The target is a DUF4375 domain-containing protein from Comamonadaceae.

Target sequence: MNEWLLGAPYDHAVACLARAGGDLEALPVEVQTLLVVESAQTMIETGGLAYFYETDFPNNPPYALYVDAYRRIGAEAAAADLEASLNMFPFAEPHLFEPLRQLWLEKLAADPEGAFNRLGTRIAGDETVWVKLQEYVERNADAFRAVSR

Starting minibinder: MEVIDVTPKEFLQLLRRGPDAVRIAITLDGRTMYAQIGDRVYRVFADPDDPTKSFRSPHHLRRLRRAGFALDLARDAMIGDERMSVFFFRRRR

In silico complex, binder last:
């Protein structure tokens, strides 16, 4: 029962990432989109924005890359909420400054009912993200073919 | 192929042995975790004396980071008939 998995497209994307040495920004945009939305949505559904932002991703891609991916699949509400959360950090490029990011994340996430955490709750509760991701992969199937030349 | 039941304490001991990678699958209810280390799959149940505790707690996932693992990827998956969140960890250098 793997109707949900995006099996072969995801396997292709993981192989592409491995060949790129973990560099998400070097991937074709469709492959990048699948990987980043899968990771971000899974993390946000598991531990909220706090977990998403506390994690150091391989090669430190900018958080705008994740926002753009959500927008690219058409998950406009989730993309806007993720972007709003990013804008709550009062300094540039939080992906590059882990100690400062962790310090501010502690403040932003301190109130479970605060604005930062409510953005995460809305993203986690957005059932359309997985549907829109599947639709995105289907309409871009050529980018996910394992056949190479 | 064979699933080996371990306690949460035994699982932590497995992590302390310093494997290069750990693939973790957590059920949606957060009560069961599967961990693939090398060619073996381990199953961990949430604390049997407090079944309300959850592997979906940020505290649990932070323990992996503290044990020296970094997250490469996460995904949603169906494993059999059960939806799970899957996390791919590698040993941090």
């Amino acid at each position: 029962m793997n109707e949900w998995l995006l099996g072969a497209p995801y396997d292709h994307a993981v192989a592409c990432l491995a060949r790129a040495g973990g560099d998400l920004e070097a991937l074709p945009v469709e492959v990048q989109t699948l990987l980043v939305v899968e990771s971000a949505q899974t993390m946000i559904e598991t531990g909220g924005l706090a977990y998403f932002y506390e994690t150091d991703f391989p090669n430190n891609p900018p958080y705008a890359l994740y926002v753009d991916a959500y927008r690219r699949i058409g998950a406009e509400a989730a993309a806007a909420d993720l972007e709003a959360s990013l804008n709550m950090f009062p300094f540039a490029e939080p992906h590059l400054f882990e100690p400062l990011r962790q310090l501010w994340l502690e403040k932003l996430a301190a109130d479970p009912e605060g604005a930062f955490n409510r953005l995460g709750t809305r993203i986690a509760g957005d059932e359309t993200v997985w549907v829109k991701l599947q639709e995105y992969v289907e309409r871009n199937a050529d980018a996910f073919r394992a056949v190479s030349r | 192929m064979e699933v080996i039941d371990v306690t949460p304490k035994e699982f932590l001991q497995l992590l302390r042995r310093g494997p290069d990678a750990v693939r973790i699958a957590i059920t949606l209810d957060g009560r069961t975790m599967y961990a693939q280390i090398g060619d073996r799959v381990y199953r961990v149940f949430a604390d049997p004396d407090d079944p309300t505790k959850s592997f979906r707690s940020p505290h649990h996932l932070r323990r992996l980071r503290r044990a020296g693992f970094a997250l490469d990827l996460a995904r949603d998956a169906m494993i059999g008939d059960e939806r799970m969140s899957v996390f791919f960890f590698r040993r941090r250098r």

All structures and binding outcomes here are computed predictions, not laboratory measurements.

Binder R75, on strand 4, lies against target Y10 and E38. Is the effect of R75W on predicted affinity positive, negative, or null?

Result: Strongly negative. No reliable binding arrangement emerges, perhaps because tryptophan is too bulky here.

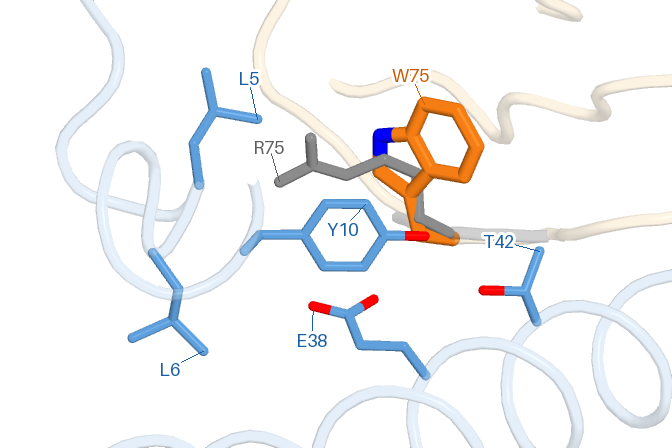
R75W overlaid on the earlier pose, with the old side chain gray, the new one orange, and target residues, including Y10 and E38, blue. Each close-up shows one of several predicted models, with close polar atoms joined by dashes; the text counts only contacts that most of the models share.

Binder loop residue R56 touches and hydrogen-bonds to target T46. Is the binder improved by R56I?

Result: It appears not; predicted binding worsens sharply. Placement becomes uncertain, possibly because isoleucine's side chain cannot hydrogen-bond.

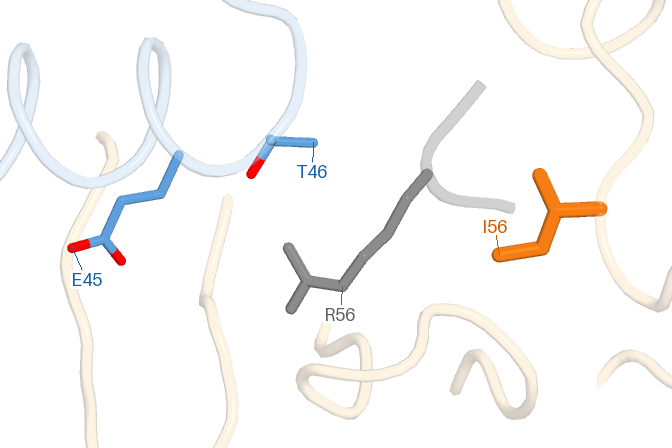
R56I overlaid on the earlier pose, beside target E45 and T46.

Would you expect R75L, replacing the arginine beside target Y10 and E38, to destabilise the complex?

Result: No, the modelled complex is greatly stabilised, and R75L is kept. The binder shifts, with leucine against target L6 and E38. A moderately sized hydrophobic group probably suits this patch.

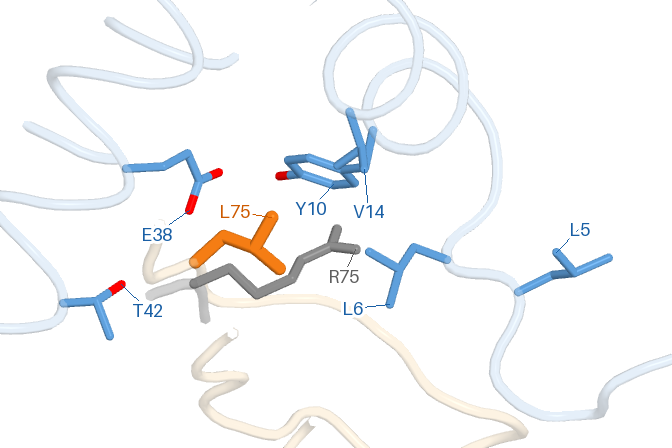
R75L with target L6, Y10 and E38.

Binder D76 hydrogen-bonds through its backbone to target E38 and sits near the like-charged E45. What does D76R do to predicted affinity?

Result: It falls steeply, with no dependable pose. Reversing the charge should ease repulsion, so the contacts leave this unexplained.

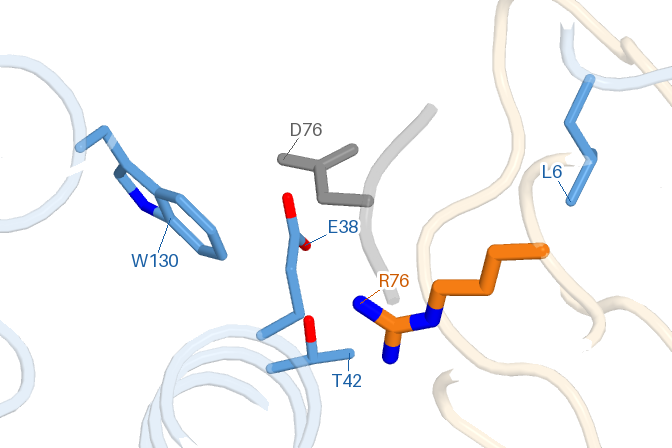
D76R overlaid on the earlier pose, near target E38, T42 and W130.

Binder D72 touches target P58, while D76 remains by target E38 and E45. Is the binder improved by D72V + D76R?

Result: It appears so; predicted binding strengthens, and both changes are kept. R76 forms a salt bridge with target E45, touches W130 and retains the backbone bond, while V72 only grazes target L17 and P58. Since D76R alone fares badly, it apparently depends on D72V, for reasons the contacts do not reveal.

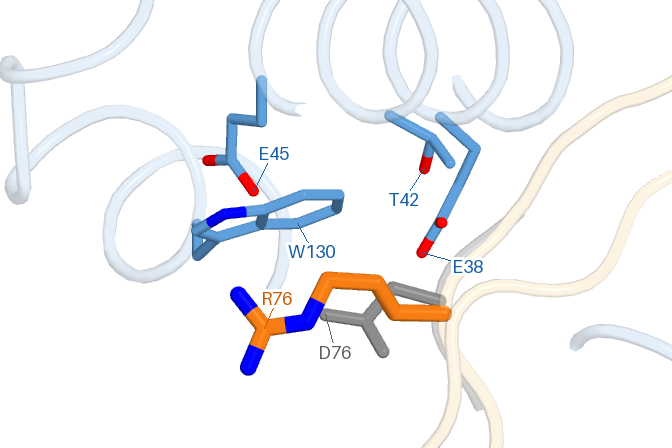
D76R with target E38, E45 and W130.

Binder R62, on helix 2, forms a salt bridge with target E54, and binder L73 touches target L35. Would you expect R62Y + L73M to destabilise the complex?

Result: Yes, severely, according to the prediction, which finds no trustworthy pose. Losing the salt bridge is a plausible cause, but neither change is tested alone.

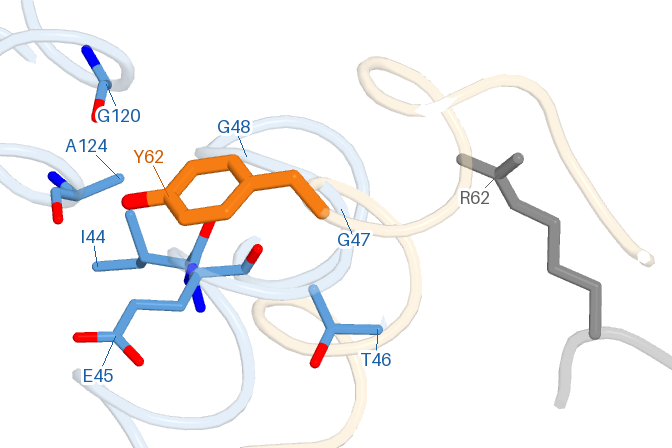
R62Y overlaid on the earlier pose, with target E45, T46 and G47.

Binder S57 brushes target T46, and binder L71 rests on target M43 and T55. Is the effect of S57E + L71Y on predicted affinity positive, negative, or null?

Result: Negative. E57 has no lasting contact, while Y71 keeps leucine's partners, reaches target F57 and P58, and hydrogen-bonds to S39. Extra contacts need not mean a better fit, and either change could be responsible.

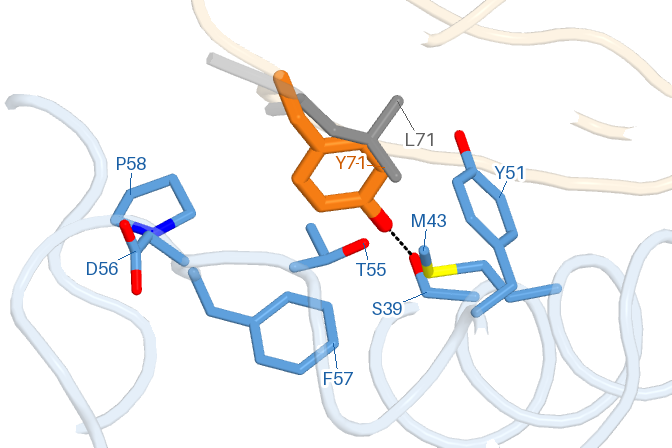
L71Y with target S39, M43, T55 and F57.

Binder A74 nestles against target S39 and T42, its backbone hydrogen-bonded to S39. Does A74T improve the binder?

Result: It appears not; predicted binding is much weaker. Threonine touches the same residues, but its backbone bonds to target Y10 instead of S39. Its branched side chain may push the strand out of place.

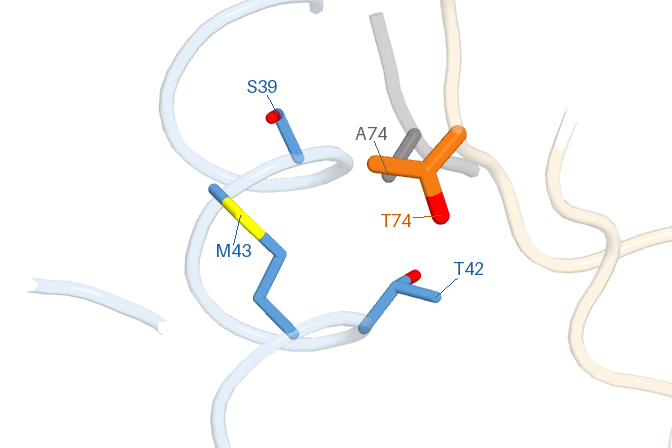
A74T with target S39, T42 and M43.

Binder R83, on strand 5, has no consistent target contact in the best design so far. Would you expect R83L to destabilise the complex?

Result: Yes, a large loss of stability is predicted, and the pose becomes uncertain. Interface contacts do not explain why.

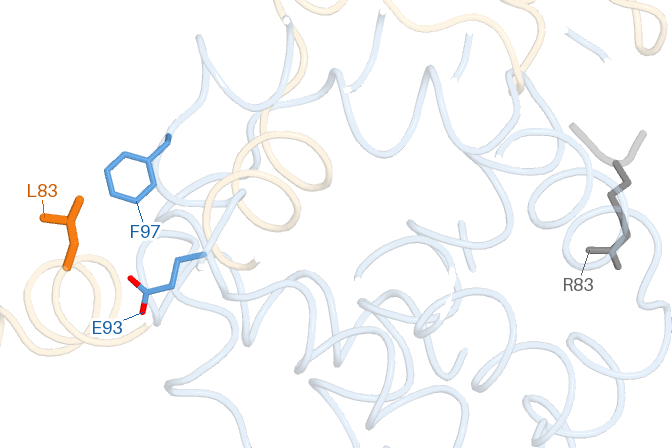
R83L overlaid on the earlier pose, with target E93 and F97.

Binder L73 leans on target L35. Does L73V raise predicted affinity, lower it, or neither?

Result: Essentially neither, so leucine stays. Valine only skims target Y10, L17, L35 and S39, but new contacts elsewhere, including binder R65 and A70 against target D56, may compensate.

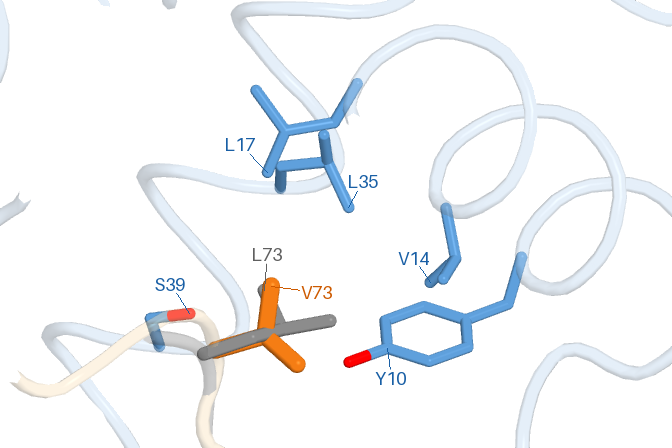
L73V with target Y10, L17, L35 and S39.

Is the binder improved by A74E, replacing the alanine against target S39 and T42?

Result: It appears not; predicted binding worsens greatly. No convincing pose forms, suggesting that a longer, charged side chain cannot fit where the backbone approaches so closely.

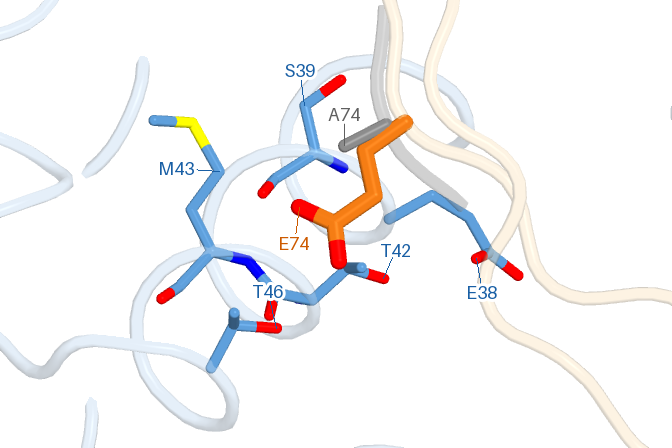
A74E overlaid on the earlier pose, near target E38, S39 and T42.

Would you expect L71E, replacing the leucine on target M43 and T55, to destabilise the complex?

Result: Yes, the modelled complex is far less stable. Glutamate still touches target M43 and hydrogen-bonds to Y51, but that probably cannot repay the cost of burying a charge among largely nonpolar neighbours.

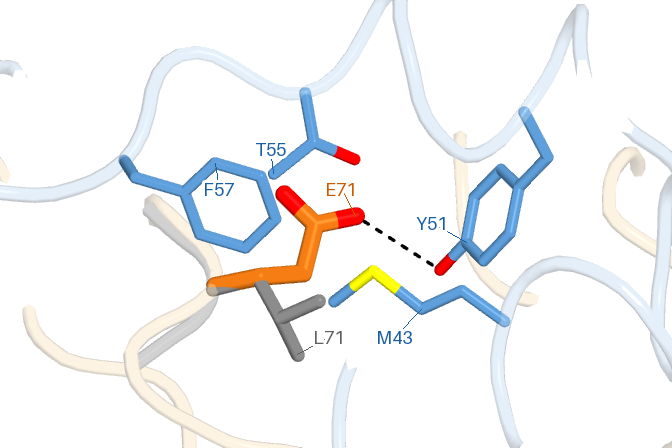
L71E with target M43, Y51, T55 and F57.

Binder A74 still holds its backbone against target S39, with T42 alongside. Is the effect of A74N on predicted affinity positive, negative, or null?

Result: Strongly negative, with no reliable placement. Asparagine is uncharged, so size looks like the problem it shares with threonine and glutamate.

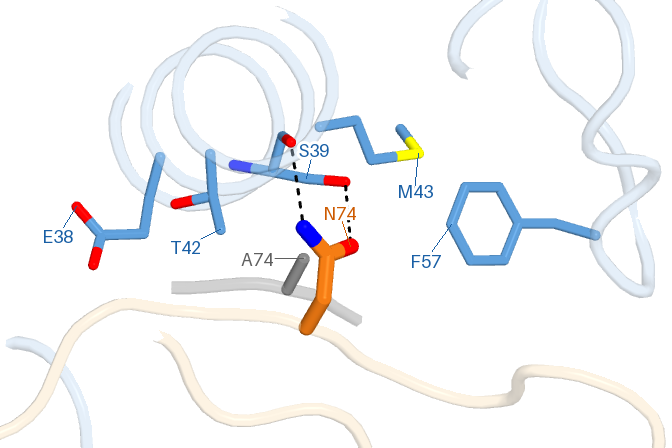
A74N with target S39, T42 and M43.

Binder Q36, on strand 2, touches target W4. Is the binder improved by Q36W?

Result: It appears not; predicted binding worsens. The new tryptophan makes no persistent target contact, perhaps because its rigid rings cannot settle where flexible glutamine does.

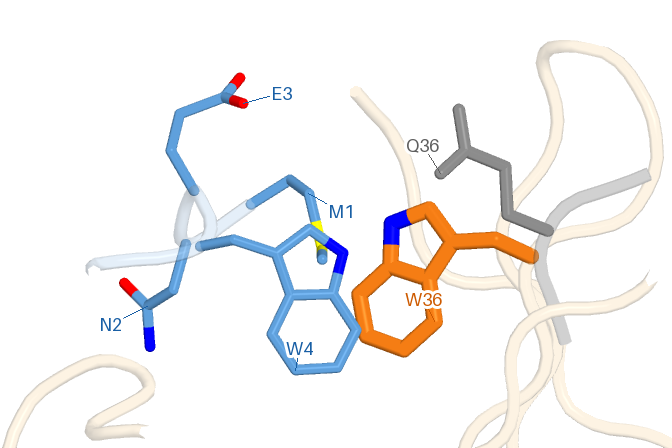
Q36W with target M1, N2, E3 and W4.

Binder L75 sits against target L6 and E38. Would you expect L75F to destabilise the complex?

Result: No, the complex is predicted to be stabilised, and L75F is kept. Phenylalanine meets target W4 and E38. Its ring may pack well without tryptophan's bulk, outweighing the loss of backbone hydrogen bonding from binder R76 to target E38 and, in part, from binder A74 to target S39.

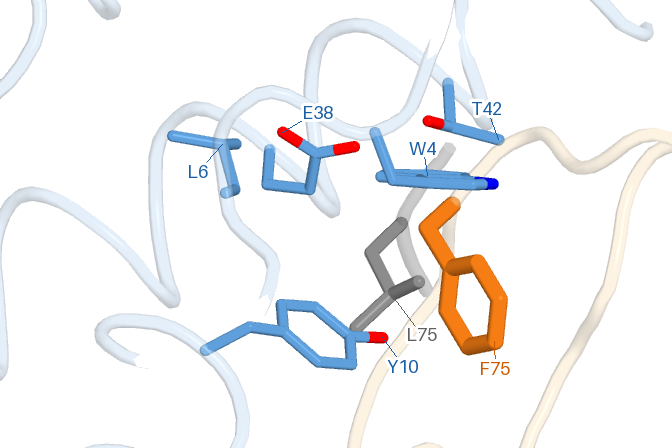
L75F with target W4, L6, Y10 and E38.

Binder L71 now contacts target M43, T55 and F57, and their neighbour D56 bonds to it backbone to backbone. What effect does L71A have on predicted affinity?

Result: A strongly negative one. Alanine makes only glancing contacts, probably leaving empty the hydrophobic space that leucine fills.

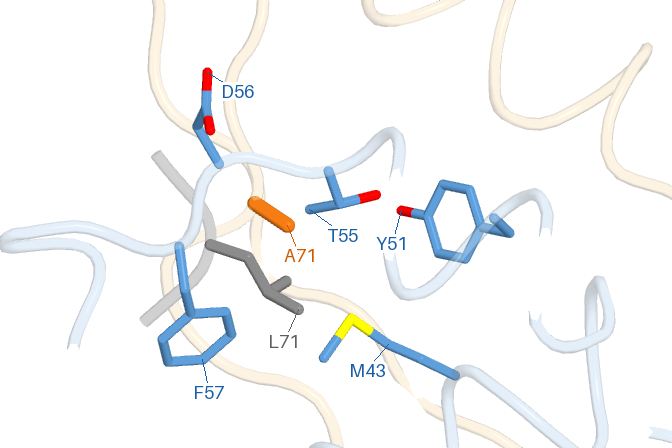
L71A with target M43, T55, D56 and F57.

Binder R83 still has no regular partner on the target. Is the binder improved by R83F?

Result: It appears not; predicted binding drops sharply. Phenylalanine touches target E3, the binder shifts, and binder F55 loses its backbone hydrogen bond to target Y51. Together with R83L, this suggests that a hydrophobic residue here disturbs binding indirectly.

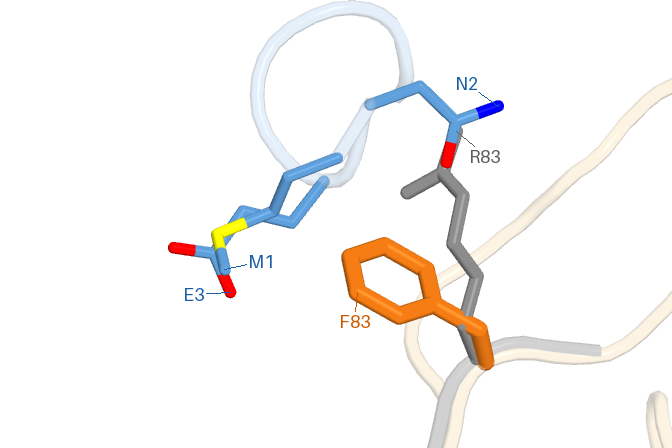
R83F with target M1, N2 and E3, the old binder overlaid on the new pose.

Binder R90, also on strand 5, makes no sustained target contact. Would you expect R90K to destabilise the complex?

Result: No, predicted stability stays about the same, and arginine is retained. Lysine finds no lasting partner either and preserves the charge, which probably explains the tolerance.

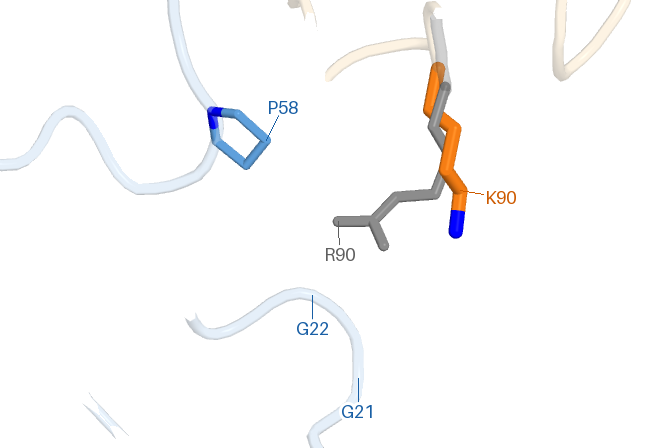
R90K with target G21, G22 and P58.

The best design overall carries D72V + R75F + D76R and is predicted to bind far better than the start, with a confidently modelled interface.

Final sequence: MEVIDVTPKEFLQLLRRGPDAVRIAITLDGRTMYAQIGDRVYRVFADPDDPTKSFRSPHHLRRLRRAGFALVLAFRAMIGDERMSVFFFRRRR

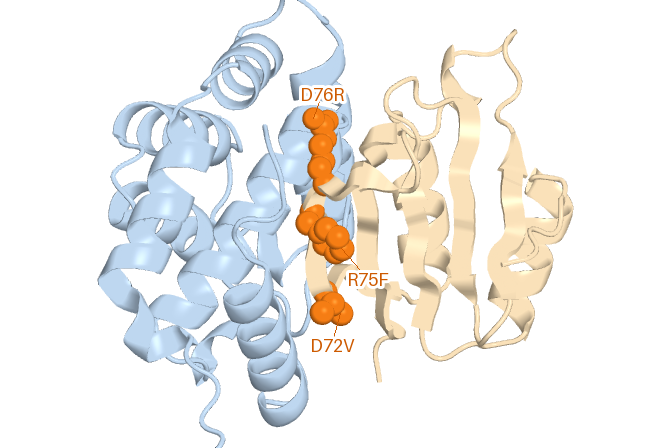
The final complex, with the target pale blue, the binder pale orange, and side chains that differ from the start as orange spheres.

The predictions favor a binder that lays strand 4 closely along this target. Binder position 71 prefers leucine against target M43, T55 and F57, and position 74 needs to stay small, with alanine beside target S39 and T42. Position 75 suits a hydrophobic side chain near target W4 and E38, with phenylalanine ahead of leucine. Arginine at 76 pairs with target E45, but is favored only alongside valine at 72. Position 73 accepts leucine or valine.

Around that strand, the favored design keeps binder R56 hydrogen-bonded to target T46, binder L61 and F87 against target Y51, and binder R62, R65 and R92 facing the acidic target residues E54, D56 and E98. The predictions argue against enlarging binder position 74, placing alanine or glutamate at 71, using tryptophan at 36 or 75, and exchanging the arginines at 56 or 83 for hydrophobic residues.